The target is a transcriptional regulator with an XRE-family helix-turn-helix domain from Sphaerisporangium, and the binder is a 114-residue nanobody. Every structure and every change in binding described here is computed, not measured.

Target sequence, possibly one domain of the full protein: MIDPSRVRTPEELSQQLRALFRQGKWSHQRLAEAAGLSPATVHGIVSGATTMPRTGTLVAFVTACGEDKEQWLMARRRVAAGASAAYSSREELKSEVERLRARAERAEAALEALLRNDRRPIRHTLTGLRASRAPSECSHA

Starting nanobody: QVQLQESGGGLVQAGGSLRLSCAASGSIDSNNPMGWYRQAPGKQREFVAISNRRAINYAGSVKGRFTISRDNAKNTVYLQMNSLEPEDTAVYYCNVDADEKEYWGQGTQVTVSA

Numbering runs sequentially along each chain, without an antibody scheme.

The starting design sits over the target's Lys25–Trp26–Ser27 loop and nearby helices. In CDR1, Asp29 forms a salt bridge with target Lys25, Asn31 rests against that lysine, and Pro33 touches both it and Trp26. In CDR2, Ile50 meets target Arg30, Asn52 hydrogen-bonds to the Gly24 backbone, Arg53 touches Gln23 and Arg54 pairs with Glu67. Binder Ala55 lies against target Cys65, and binder Asn57 hydrogen-bonds to the Ala64 backbone.

From CDR3, Asp97 and Glu102 both form salt bridges with target Arg30. The framework also takes part: Tyr37 hydrogen-bonds to target Arg30 and Glu33, and Phe47 covers Glu33 and Ala34. This design is the first lead, and each step makes a replacement in the current lead.

## Step 1: N57D

The predicted interface for N57D is far worse than that of the current lead. In CDR2, Asn57 fits against target Ala34 and Ala64 and hydrogen-bonds to the Ala64 backbone. The variant has no reliable pose from which to read new contacts. Aspartate has nearly the same shape but cannot donate a hydrogen bond, which suggests that the amide itself matters.

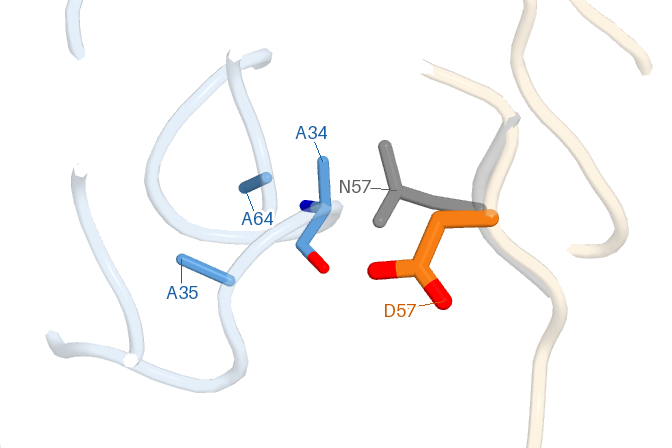
N57D overlaid on the earlier pose near target Ala34, Ala35 and Ala64, with the old side chain gray, the new one orange and target residues blue. Only one of the repeated predictions is pictured each time, with dashes for its possible hydrogen bonds; only those that persist from model to model count as bonds in the text.

## Step 2: N52L

When N52L is applied, binding should weaken sharply. Asn52 in CDR2 hydrogen-bonds to the backbone of target Gly24 and touches Gly24 and Trp26. The leucine variant cannot be placed with confidence. Leucine is of similar size but nonpolar, so the site probably needs a polar group positioned to meet the backbone.

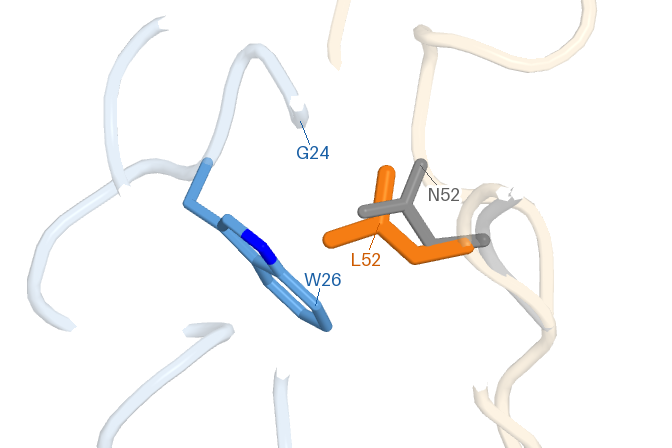
N52L overlaid on the earlier pose, beside target Gly24 and Trp26.

## Step 3: N31D

In the N31D variant, the predicted bond with the target is stronger than in the current lead. This CDR1 residue rests against target Lys25 both before and after. No new salt bridge appears, but a negative charge beside the lysine is plausibly favorable. CDR2 also adjusts: Arg54 takes over from Arg53 against target Gln23, and Asn52 leaves target Trp26. N31D is carried forward.

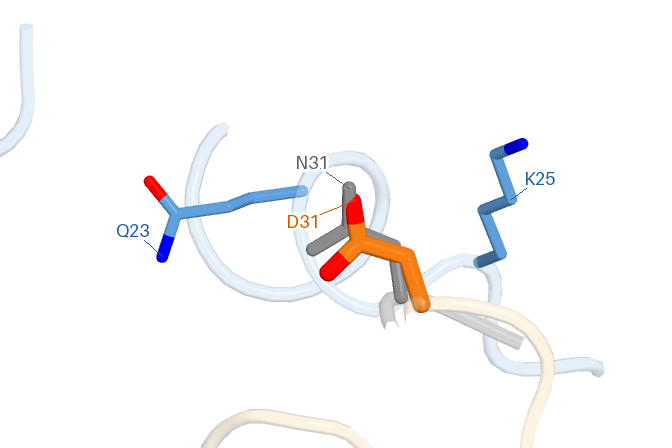
N31D with target Gln23 and Lys25.

## Step 4: N95F

With N95F, the binder's modelled hold on the target is much weaker. Asn95 in CDR3 lies against target Arg30, and so does the phenylalanine. However, binder Asp97 loses its hydrogen bond to target Ser27 and its close packing with Arg30, while binder Pro33 parts from target Trp26. The ring seems to disturb the arrangement of its neighbors, so the lead keeps Asn95.

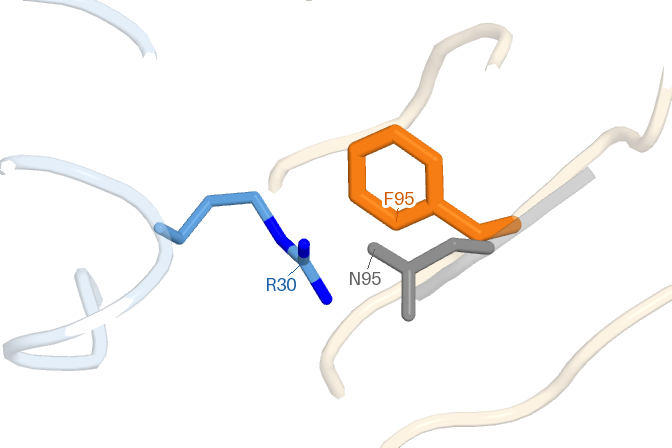
N95F beside target Arg30.

## Step 5: D29W

The interface of D29W is likely far poorer than that of the current lead. Asp29 in CDR1 makes a salt bridge with target Lys25, and no dependable pose emerges with tryptophan. A large neutral ring supplies neither the charge nor the compact shape of aspartate, and both may matter here.

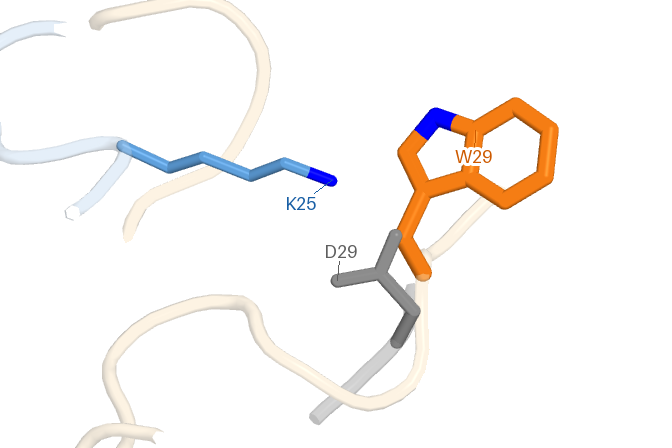
D29W next to target Lys25.

## Step 6: D29Y

With D29Y in place, binding is expected to fall steeply. Binder Asp29 and its salt bridge to target Lys25 are again given up, and the variant's placement is uncertain. Aromatic rings can associate with lysine, but even one carrying a hydroxyl apparently cannot stand in for this short acid.

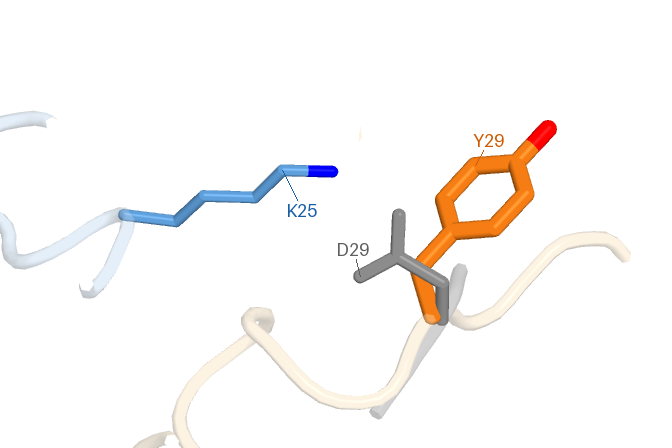
D29Y overlaid on the earlier pose, near target Lys25.

## Step 7: A55S

The A55S variant is predicted to bind more weakly than the current lead. Ala55 in CDR2 sits against target Cys65. Serine keeps that contact and adds a hydrogen bond to the backbone of target Ala64, so the contacts alone do not explain the decline. Possibly the new bond fails to repay the cost of stripping water from the hydroxyl. Ala55 stays.

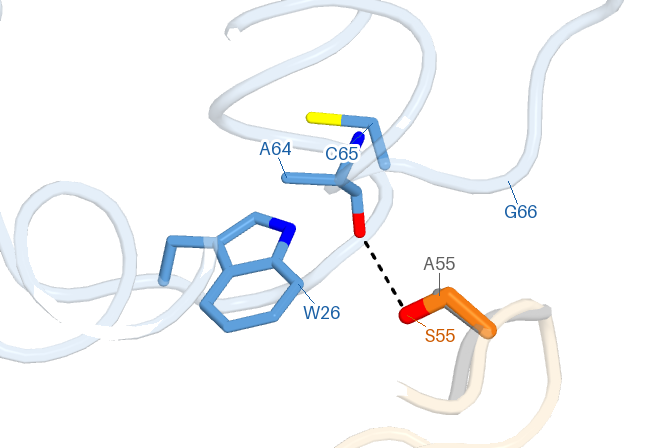
A55S among target Trp26, Ala64, Cys65 and Gly66.

## Step 8: N57P

In the N57P variant, the computed grip on the target is much weaker. Binder Asn57 nestles against target Ala34 and Ala64, whereas the proline variant finds no convincing pose. Proline has no donor to offer the Ala64 backbone, and its ring may also strain the end of CDR2.

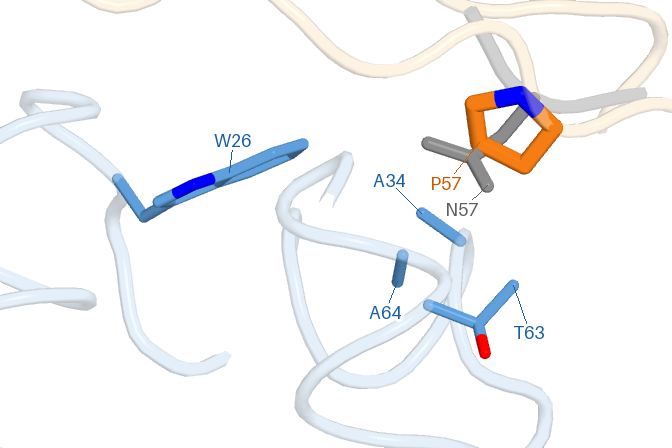
N57P with target Trp26, Ala34, Thr63 and Ala64.

## Step 9: N57R

The predicted interface for N57R falls far below that of the current lead. Its pose is too uncertain to assign contacts. Arginine can donate hydrogen bonds, but it is probably too long to reach the backbone of target Ala64 the way binder Asn57 does while still fitting beside target Ala34.

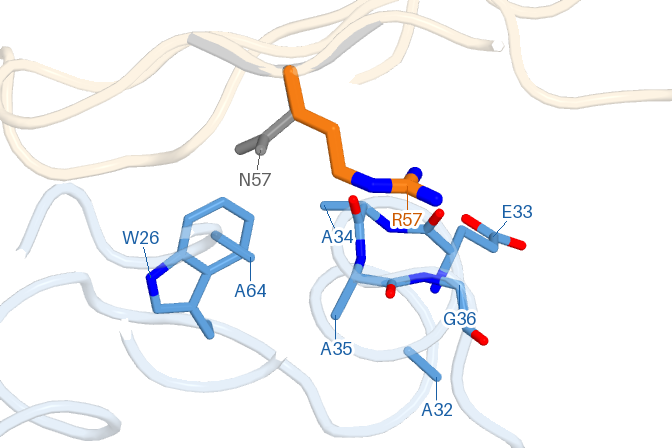
N57R overlaid on the earlier pose, near target Trp26, Glu33, Ala34 and Ala64.

## Step 10: N32D

When N32D is introduced, binding should weaken greatly. Asn32 in CDR1 only grazes target Lys25, and the variant has no trustworthy pose. So faint a contact does not account for the loss. The asparagine may support the loop's shape, or another acid near binder Asp29 and Asp31 may be unfavorable.

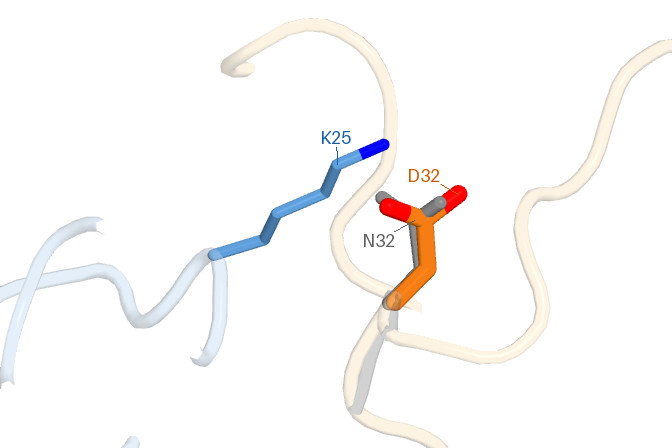
N32D overlaid on the earlier pose, beside target Lys25.

## Step 11: E102H

In the E102H variant, the modelled bond with the target is stronger than in the current lead. Glu102 in CDR3 forms a salt bridge with target Arg30, while histidine only brushes that arginine. Giving up a salt bridge does not explain a gain. One possibility is that binder Asp97 already satisfies Arg30, making a second acid more costly than useful. The current lead becomes N31D+E102H.

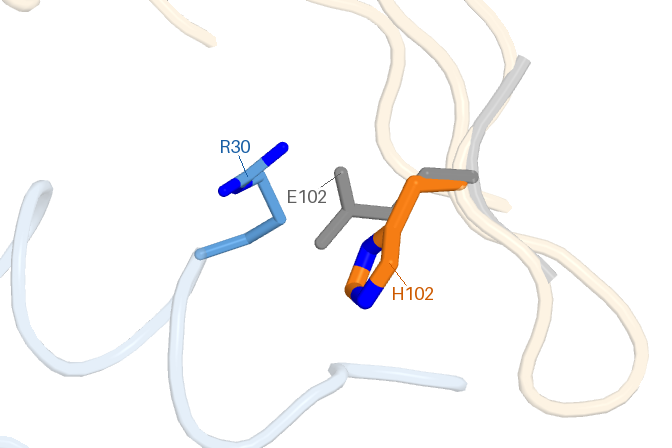
E102H beside target Arg30.

## Step 12: D97A

With D97A, the binder's predicted hold is far weaker. Asp97 in CDR3 lies against target Ser27 and Arg30, hydrogen-bonding to the first and forming a salt bridge with the second. Alanine can make neither bond, and the variant does not settle into a reliable pose. This carboxylate appears to be a central anchor, particularly with Glu102 gone from the binder.

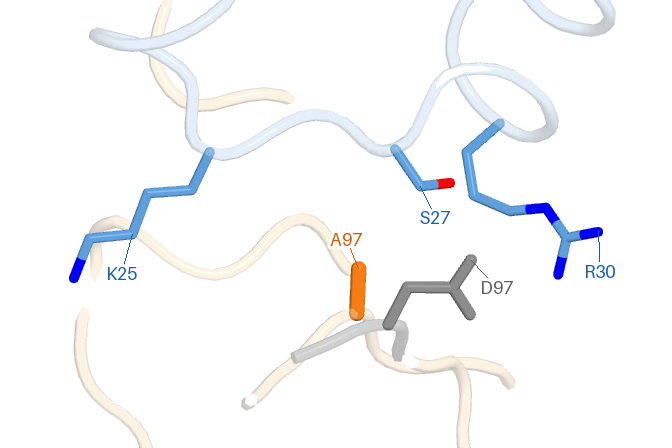
D97A overlaid on the earlier pose, with target Lys25, Ser27 and Arg30.

## Step 13: N95P

The interface of N95P is likely much worse than that of the current lead. Binder Asn95 now makes only marginal contact with target Arg30, as does proline. The losses lie elsewhere: binder Arg54 drops a hydrogen bond to the target Gln23 backbone, Asp97 loses its packing with target Ser27, and framework Trp104 leaves target Arg30. As in step 4, position 95 seems to matter through the residues around it.

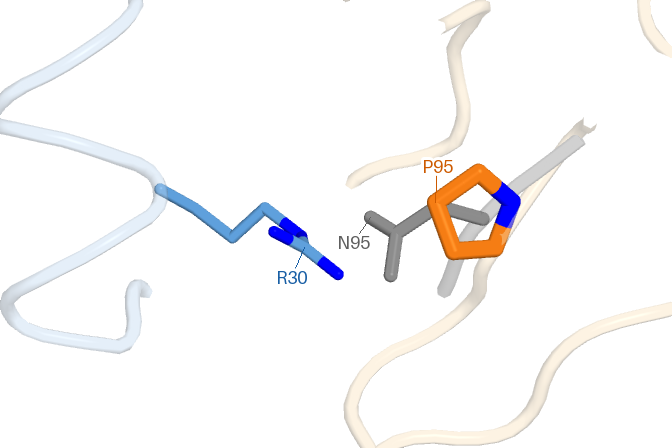
N95P near target Arg30.

## Step 14: N57Y

Once N57Y is applied, binding should drop markedly. No credible pose is found, and the tyrosine ring is probably too bulky for the place binder Asn57 occupies against target Ala34 and Ala64. Together with the aspartate, proline and arginine variants, this points to a need for a small, neutral hydrogen-bond donor.

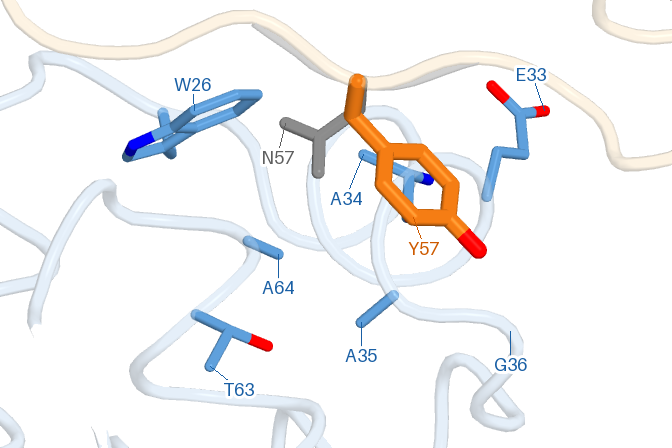
N57Y overlaid on the earlier pose, near target Trp26, Ala34, Thr63 and Ala64.

## Step 15: D31E

The D31E variant is predicted to bind about as strongly as the current lead. Binder Asp31 and its glutamate replacement both rest against target Lys25. This fits the idea that position 31 benefits from negative charge without demanding an exact length. With no clear gain, Asp31 is retained.

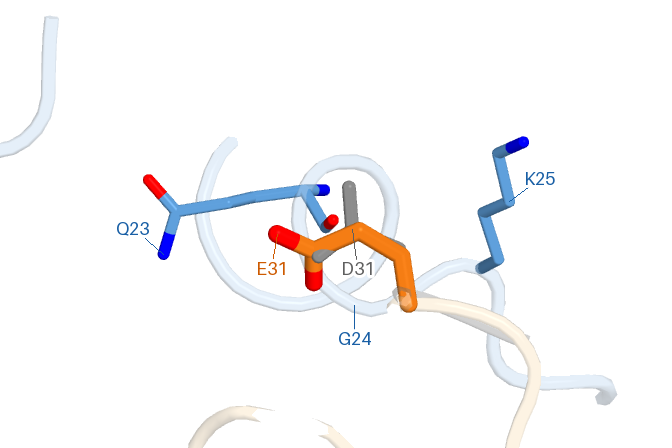
D31E with target Gln23, Gly24 and Lys25.

## Step 16: N52S

In the N52S variant, the expected hold on the target is much weaker. Binder Asn52 hydrogen-bonds to the backbone of target Gly24, and the serine variant cannot be positioned reliably. Serine is polar but shorter. Taken with leucine in step 2, this suggests that the bond needs both the reach and the polarity of asparagine.

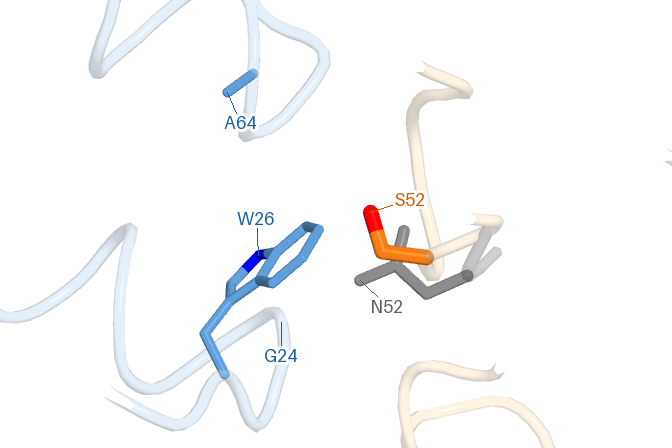
N52S overlaid on the earlier pose, with target Gly24, Trp26 and Ala64.

## Step 17: D29R

The computed interface for D29R is far worse than that of the current lead, and its pose is unresolved. Where binder Asp29 pairs with target Lys25, arginine brings a long, positively charged side chain. Both repulsion and poor fit are plausible causes.

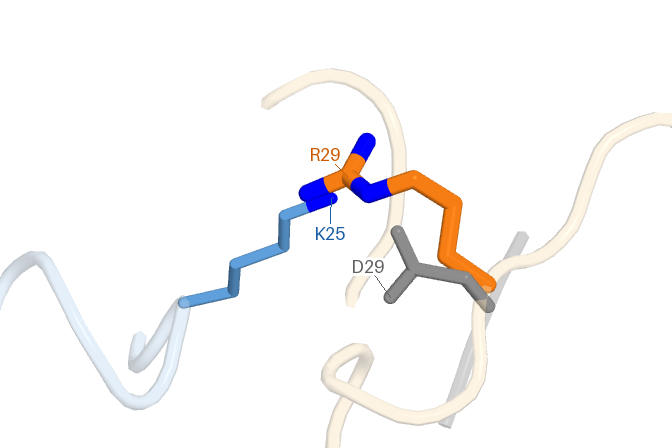
D29R overlaid on the earlier pose, next to target Lys25.

## Step 18: D29E

When D29E is applied, binding should weaken substantially. Glutamate keeps the salt bridge with target Lys25, and binder Asn95 and His102 even gain hydrogen bonds to target Arg30. However, binder Arg54 loses its bond to the target Gln23 backbone, and the packing of Asp97 with target Ser27 and of Trp104 with target Arg30 disappears. The extra methylene may shift how the whole binder sits, so charge alone seems insufficient. Asp29 remains.

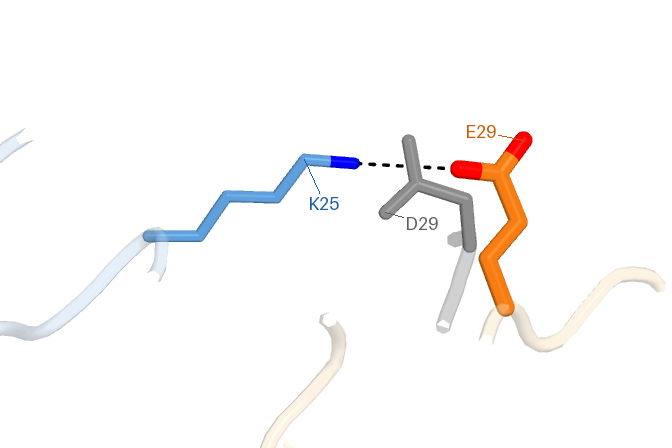
D29E beside target Lys25.

## The resulting design

The best design overall is N31D+E102H. It is predicted to bind far better than the starting nanobody, with a confidently modelled interface.

Final sequence: QVQLQESGGGLVQAGGSLRLSCAASGSIDSDNPMGWYRQAPGKQREFVAISNRRAINYAGSVKGRFTISRDNAKNTVYLQMNSLEPEDTAVYYCNVDADEKHYWGQGTQVTVSA

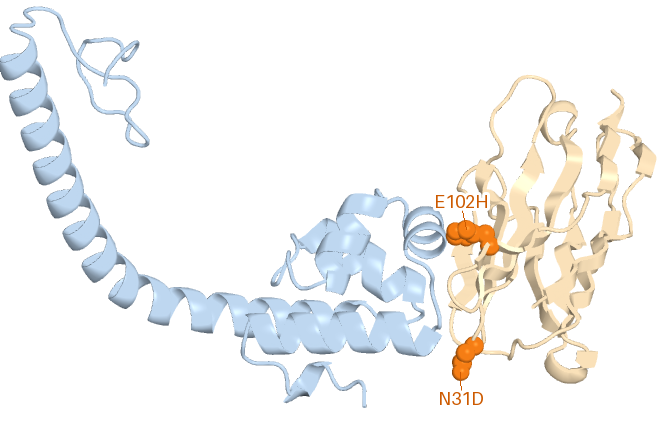
The whole final complex, with the target pale blue, the binder pale orange and the side chains changed by N31D+E102H as orange spheres.

## What this target wants from a binder

Around target Lys25, the predictions favor acids in specific places. Binder position 29 needs aspartate for its salt bridge, position 31 accepts either aspartate or glutamate, and position 32 is better left as asparagine. At target Ser27 and Arg30, they favor aspartate at binder position 97, with histidine rather than a second acid at 102.

The target backbone at Gly24 and Ala64 is best served by the compact amides of binder Asn52 and Asn57, with a small nonpolar Ala55 against target Cys65. Binder Pro33, Tyr37, Phe47, Ile50, Arg54 and Trp104 complete the modelled interface, although none is tested by replacement.

The predictions argue against rings at binder positions 29, 57 and 95, against arginine at 29 and 57, and against removing the carboxylate at 97. They also caution against trusting conservative replacements or added hydrogen bonds: N57D, D29E and A55S all look mild, yet each weakens predicted binding.